How do you hold on to a surface that mixes greasy side chains with hydroxyls, charges and open loop backbone? Nonpolar groups want a snug cover, while any polar group you bury needs a partner to replace its water. That is the problem posed by our target, a DUF4817 domain-containing protein from Tetranychus urticae.

Here is the target: MYALPNLTPSEAFLNMTLHQRIYFVTAYYKAKKNLQGAIAILRQEYPNIVLPPNRELLLLVSEFEATGTIELNDLKD

And here is our starting minibinder, 73 residues long: SEEEREKLRKFLKKEIEVRKKALEKIKEKYGEDSKEYKSFKAGILILVNLYNQGELDYPENMFEELEKRLAAL

The predicted pose of the binder on its target:
Amino acid sequence: MYALPNLTPSEAFLNMTLHQRIYFVTAYYKAKKNLQGAIAILRQEYPNIVLPPNRELLLLVSEFEATGTIELNDLKD
Amino acid sequence: SEEEREKLRKFLKKEIEVRKKALEKIKEKYGEDSKEYKSFKAGILILVNLYNQGELDYPENMFEELEKRLAAL
């Protein structure tokens, strides 16, 4: 498991919808756990998406890998 | 081998079924509008996507975390 004691989510991460988060994690495994490949797949579906920093995308994957869930407490919608 | 791949595919399908049953318990405890329900369902949807794509390289420790969540219900 991981811990991020000083992380504040970026605005771009807060704006990722639940569907976009699901799609990204799925794309990560489709790209054989390659972050840049997953980003390319995500942008094929969401060409205009403003992506959060890489560390936040990897944290999303790590949460899924650790818990089988995707954290939703920070979603506005 | 094809036999090993088929065994792994069956394991993932069974894991999804177990998690769907756990989701119903989470629905009963927290309600389907809850973030707990939506968060757990999102994880199941990812597993379903991986199963449909033939991806068998999923996190091996997720079953342990599921057991902890079920014990808390």
């Amino acid at each position: 498991m991981y811990a991020l004691p000083n992380l504040t989510p970026s605005e771009a991460f807060l704006n990722m919808t639940l569907h976009q988060r699901i799609y990204f994690v799925t794309a990560y495994y489709k790209a054989k756990k390659n972050l840049q490949g997953a980003i390319a797949i995500l942008r094929q579906e969401y060409p205009n998406i403003v992506l959060p920093p890489n560390r936040e995308l990897l944290l999303l994957v790590s949460e899924f890998e650790a818990t089988g869930t995707i954290e939703l407490n920070d979603l506005k919608d | 081998s094809e036999e090993e791949r088929e065994k792994l595919r069956k394991f993932l399908k069974k894991e999804i079924e177990v998690r769907k049953k756990a989701l119903e318990k989470i629905k009963e405890k927290y309600g389907e509008d809850s973030k707990e329900y939506k968060s757990f369902k999102a994880g199941i949807l990812i597993l379903v996507n991986l199963y449909n794509q033939g991806e068998l390289d999923y996190p091996e420790n997720m079953f342990e975390e599921l057991e902890k969540r079920l014990a808390a219900l």

All the structures and binding effects are computed, not measured, and may be mistaken.

At the outset, the binder's second helix lies against the target's Ile22, Val25, Thr26, Tyr29, Phe64 and Ile70, with a loop and the third helix adding contacts nearby. Every mutation is in the binder, and each mutant is built on the best design so far.

## Mutant F63N

Basically, F63N pushes predicted binding far downward. The binder's Phe63, in helix three, has no consistent contact with the target, yet asparagine leaves no reliable bound pose. Perhaps the ring supports the binder's own core, which a small polar amide would do poorly.

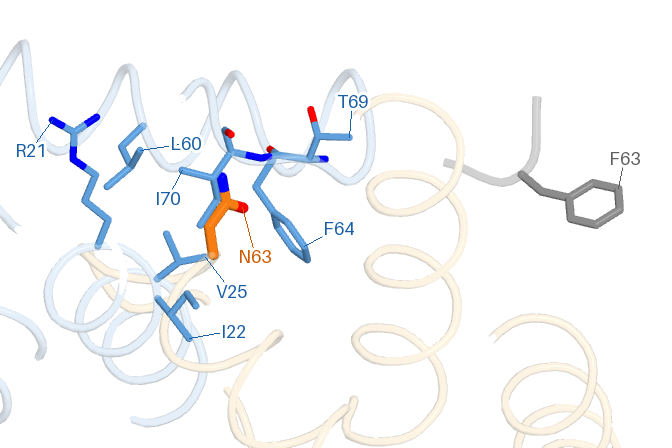
F63N on the earlier pose near the target's Ile22, Val25 and Phe64, with the old side chain gray, the new one orange and target residues blue. Here and below, any dashes link polar atoms that lie close in one sampled model; only those that persist from model to model count as bonds in the text.

## Mutant S39L/L45Y

Judged against the best design so far, S39L/L45Y confers greatly diminished predicted binding. In helix two, Ser39 hydrogen-bonds to the backbone of the target's Ile70, and Leu45 grazes the target's Ile22. The mutant finds no convincing placement. Leucine lacks the hydroxyl and tyrosine adds bulk, so either could be responsible.

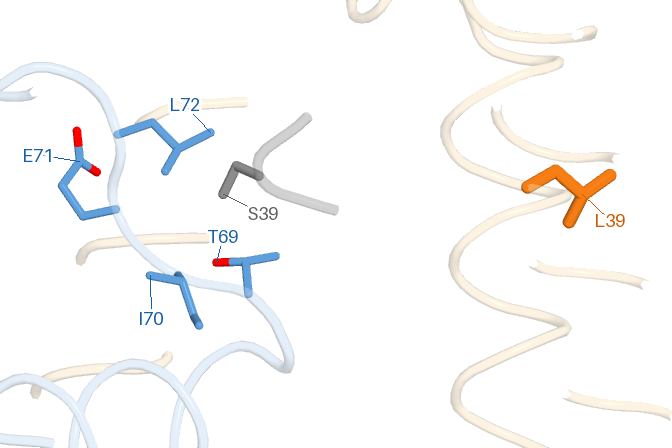
S39L on the earlier pose, beside the target's Thr69, Ile70, Glu71 and Leu72.

## Mutant L50W/M62T

The L50W/M62T change hurts predicted binding badly. Leu50, in helix two, rests on the target's Tyr29, while Met62, in helix three, lies against the target's Phe64 and Glu65. Afterward, the complex is uncertain. Tryptophan may be too large, or threonine too short.

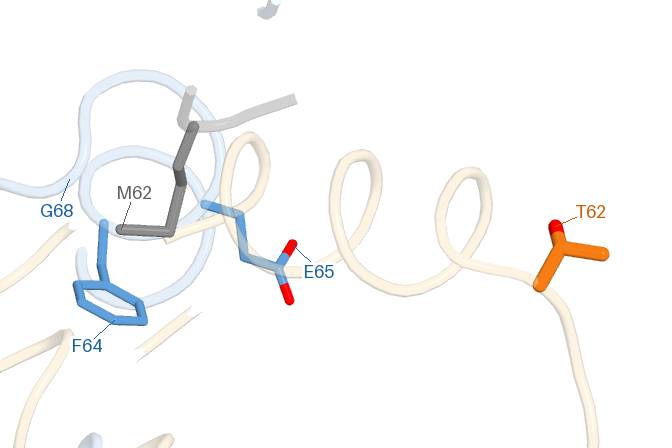
M62T on the earlier pose, near the target's Phe64, Glu65 and Gly68.

## Mutant K35S/S39Y

Now take the binder carrying K35S/S39Y, which is predicted to fall far short of the best design so far. Lys35, in helix two, only brushes the target's Leu75, and Ser39 makes that backbone hydrogen bond. No dependable pose remains. I suspect tyrosine cannot fit where serine does, although we cannot separate the two mutations.

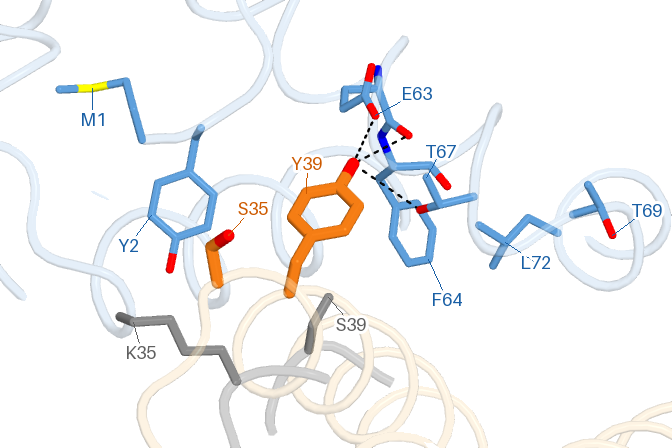
K35S/S39Y, with target residues including Phe64, Thr67, Thr69 and Leu72.

## Mutant Y58F/E65Q

Basically, Y58F/E65Q pushes predicted binding upward. The binder's loop residue Tyr58 has no stable contact, whereas phenylalanine lightly touches the target's Tyr29 and Lys33. Position 65, in helix three, skims the target's Ala66 both before and after.

Elsewhere, the binder's Glu55 settles on the target's Tyr29 as Pro59 leaves it, and the binder's Arg69 meets the target's Thr67. Removing a hydroxyl may let the loop reseat, but neither mutation is tested alone. We carry both forward.

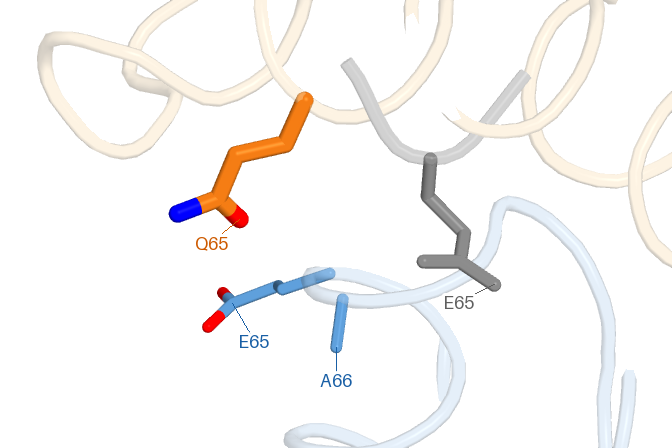
E65Q beside the target's Glu65 and Ala66, with the old binder laid onto the new pose.

## Mutant G43Q

Compared with the best design so far, G43Q confers far weaker predicted binding. Gly43, in helix two, sits just within reach of the target's Phe64, Gly68 and Thr69. With glutamine, the binder cannot be placed with confidence. When even glycine is touching, there is probably little room for a side chain.

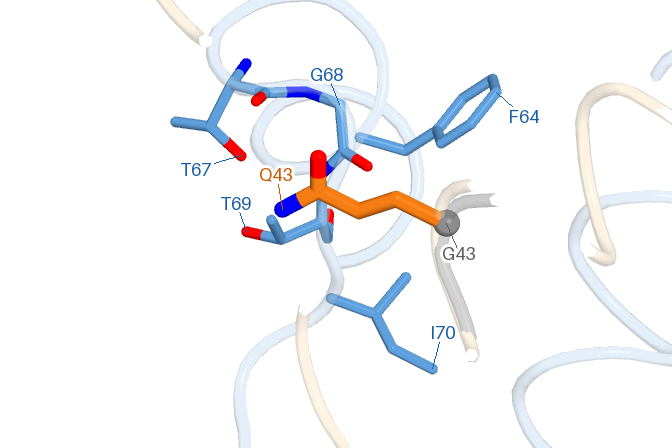
G43Q on the earlier pose, facing the target's Phe64, Gly68, Thr69 and Ile70.

## Mutant D57H

The D57H change hurts predicted binding. Asp57, in the binder's loop, holds the target's Lys33 through packing, a salt bridge and a hydrogen bond from its own backbone. Histidine leans on the target's Lys32 instead, and the binder's Met62 lets go of the target's Glu65. New contacts from the binder's Ser39 and Pro59 apparently cannot compensate.

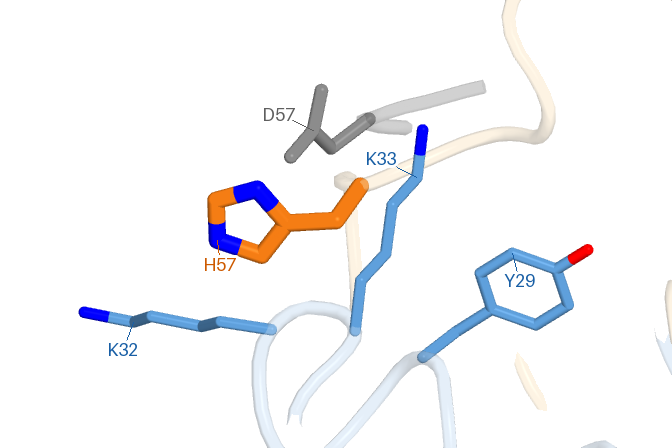
D57H among the target's Tyr29, Lys32 and Lys33.

## Mutant D57E/Q65E

Next is the binder carrying D57E/Q65E, expected to underperform the best design so far. Glutamate at 57 keeps the charge but loses the hold on the target's Lys33, merely brushing its Tyr29, which the binder's Glu55 no longer covers. Position 65 still skims the target's Ala66. Length may matter at 57, though two things have changed.

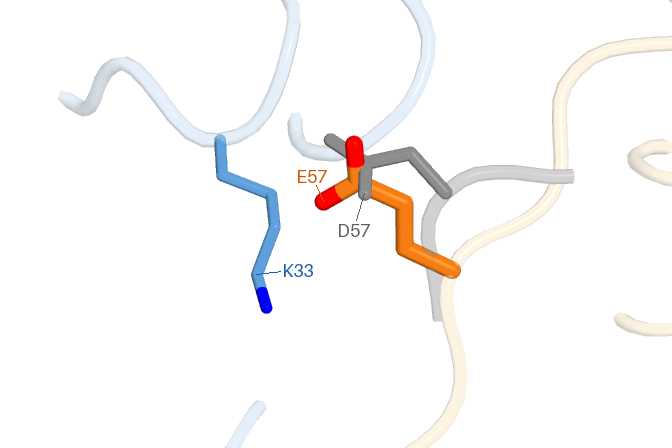
D57E beside the target's Lys33.

## Mutant I46Y/D57Y

Basically, I46Y/D57Y sends predicted binding sharply downward. Ile46, in helix two, nestles among the target's Ile22, Val25 and Phe64, while Asp57 holds the target's Lys33. With two tyrosines, no trustworthy pose emerges. One ring could crowd the nonpolar patch, and the other removes a charge partner.

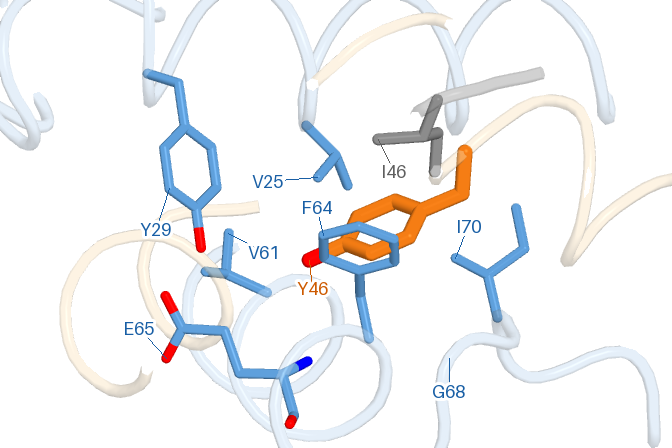
I46Y on the earlier pose, near the target's Val25, Tyr29, Phe64 and Ile70.

## Mutant L50Y/R69V

Set against the best design so far, L50Y/R69V confers much poorer predicted binding. Leu50 covers the target's Thr26 and Tyr29. Arg69, in helix three, lies along the target's Thr67 and hydrogen-bonds to its backbone. The mutant's position is unresolved. Tyrosine may fit badly, and valine's side chain cannot donate that bond.

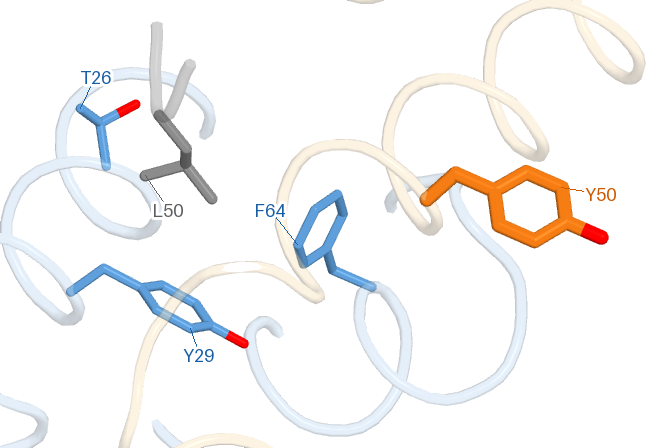
L50Y on the earlier pose, beside the target's Thr26, Tyr29 and Phe64.

## Mutant F40H/D57P

The F40H/D57P change hurts predicted binding. Histidine at 40, in helix two, sits against the target's Thr69 just as phenylalanine does. Proline at 57 trades the target's Lys33 for its Tyr29.

The binder's Ser39 gains hydrogen bonds, but its Asn49 loses the target's Thr26 and its Glu55 loses Tyr29. That suggests a shifted binder, possibly because proline constrains the loop.

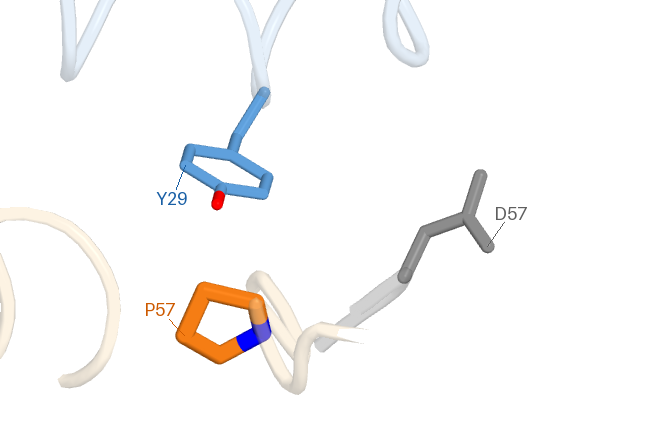
D57P near the target's Tyr29, with the old binder laid onto the new pose.

## Mutant G43N/E55D

Here we have the binder carrying G43N/E55D, predicted to trail the best design so far by a wide margin. Gly43 lies close to the target, and the loop's Glu55 rests on the target's Tyr29 and Lys30. No clear pose survives. Crowding at 43 would agree with G43Q, but aspartate's shorter reach may contribute.

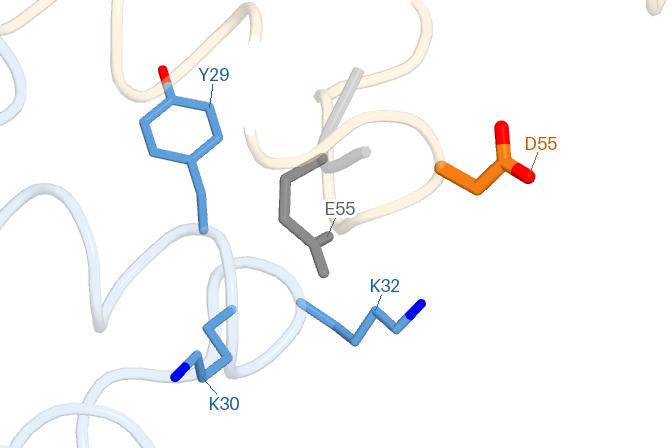
E55D on the earlier pose, near the target's Tyr29, Lys30 and Lys32.

## Mutant L50Q

Basically, L50Q drives predicted binding far downward. Leucine covers the target's Thr26 and Tyr29, whereas glutamine yields no credible pose. Since the two are similar in size, this single mutation suggests that the spot wants a nonpolar side chain of leucine's shape.

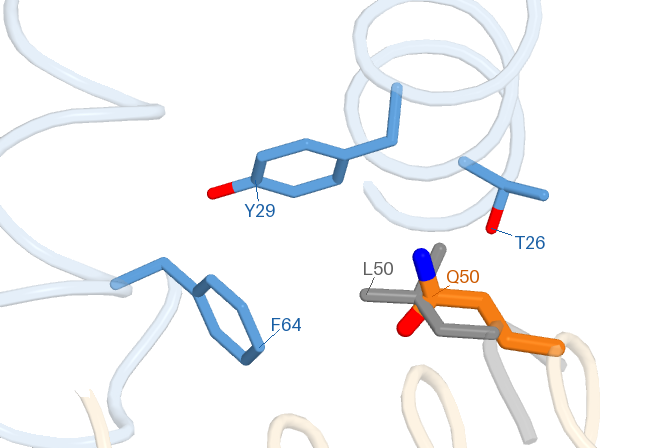
L50Q beside the target's Thr26, Tyr29 and Phe64.

## Mutant L45I/Q65E

Judged against the best design so far, L45I/Q65E confers improved predicted binding. Leu45 only grazes the target's Ile22, but isoleucine packs against it, plausibly because it branches nearer the backbone. Position 65 returns to glutamate and still skims the target's Ala66.

Notice that the binder's Asp57 loses its salt bridge to the target's Lys33, so that bridge seems dispensable. Neither mutation is isolated, and we keep both.

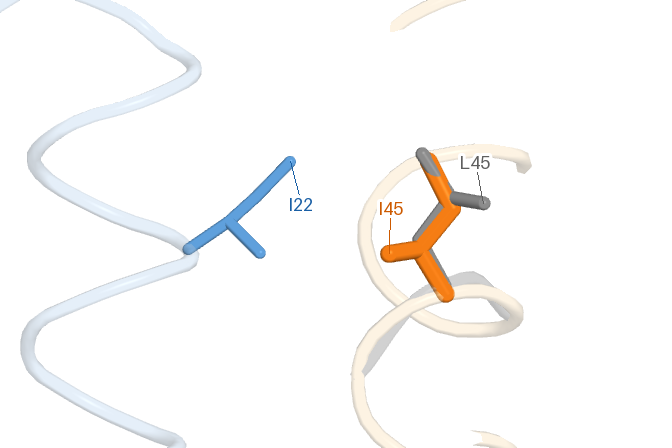
L45I beside the target's Ile22.

## Mutant I46D

The I46D change hurts predicted binding severely. Ile46 now contacts the target's Ile22, Val25, Phe64 and Ile70, and with aspartate there is no reliable complex. Burying a carboxylate among those greasy groups would strip its water and offer little in return.

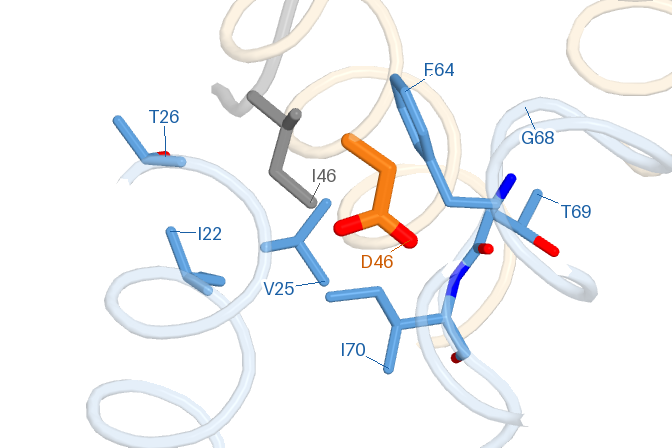
I46D on the earlier pose, among the target's Ile22, Val25, Phe64 and Ile70.

## Mutant E15Q

Consider the binder carrying E15Q, which is predicted to outperform the best design so far. Neither side chain at this position in helix one makes a lasting target contact. Elsewhere, the binder's Lys35 gains a hydrogen bond to the backbone of the target's Leu72, and Ser39 gains one to the target's Thr69. The contacts don't tell us how removing this charge does that. We keep the mutation.

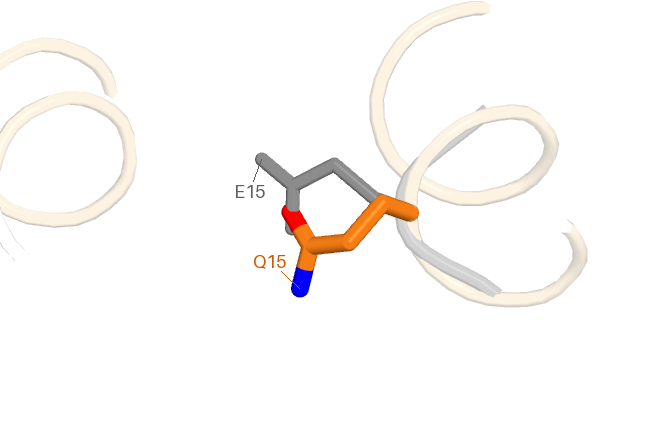
E15Q, with no target residue close enough to draw.

## Mutant N49H

Basically, N49H pushes predicted binding a long way down. Asn49, in helix two, both touches and hydrogen-bonds to the target's Thr26. Histidine keeps the touch but loses the bond. The binder's Ser39 also loses its bond to the target's Thr69, and Ala42 leaves the target's Leu18, so the larger ring may nudge the helix.

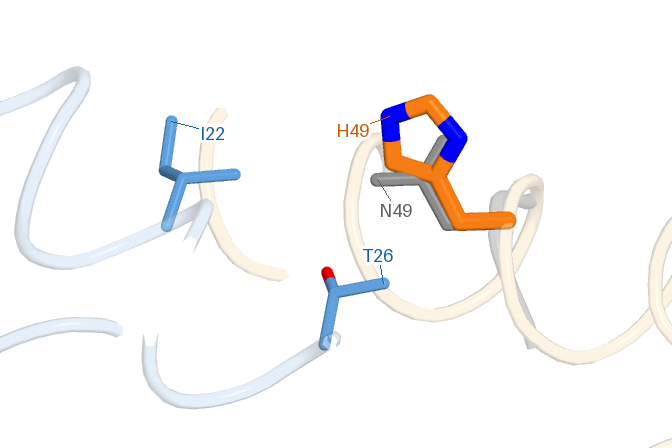
N49H beside the target's Ile22 and Thr26.

## Mutant R69I

Relative to the best design so far, R69I confers greatly diminished predicted binding. The binder's Arg69 lies against the target's Thr67, which isoleucine scarcely reaches. Hydrogen bonds from the binder's Lys35 and Ser39 to the target's Leu72, Thr69 and Ile70 also disappear. Arginine's length may help steady the whole arrangement.

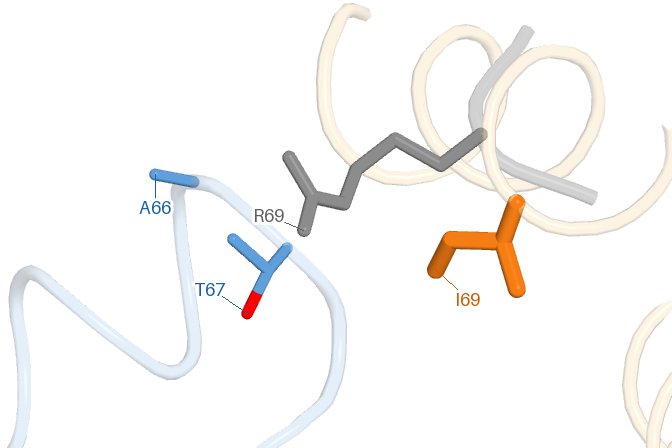
R69I near the target's Ala66 and Thr67.

## What this target wants

The best design overall carries E15Q/L45I/Y58F, with position 65 back at glutamate. It is predicted to bind far better than the starting design, with a confidently modelled interface.

Here is its sequence: SEEEREKLRKFLKKQIEVRKKALEKIKEKYGEDSKEYKSFKAGIIILVNLYNQGELDFPENMFEELEKRLAAL

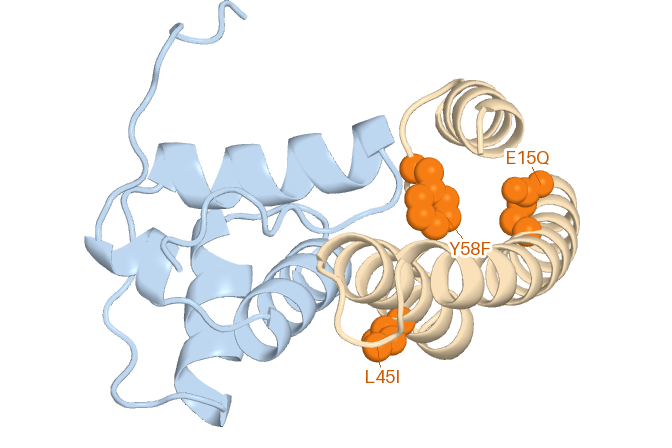
The final complex, with the target pale blue, the binder pale orange and side chains that differ from the start as orange spheres.

The predictions favor a closely fitted, nonpolar face on helix two. That means Ile46 among the target's Ile22, Val25, Phe64 and Ile70, Ile45 against its Ile22, Leu50 over its Thr26 and Tyr29, and glycine at 43, where space looks tight.

Around that face, they favor compact hydrogen-bonding side chains: Ser39 for the target's Thr69 and Ile70 backbone, and Asn49 for its Thr26. In the binder's loop, they favor Glu55 and Asp57 facing the target's Lys32 and Lys33, with Phe58 on its Tyr29. Helix three supplies long side chains, Met62 for the target's Phe64 and Glu65, and Arg69 for its Thr67. Several of these preferences rest only on paired mutations.

The predictions argue against charge at 46, a polar amide at 50, added bulk at 39, 43 or 49, and short branched side chains at 69. And they favor Phe63 and Gln15, a reminder that binder residues with no steady hold on the target can still matter.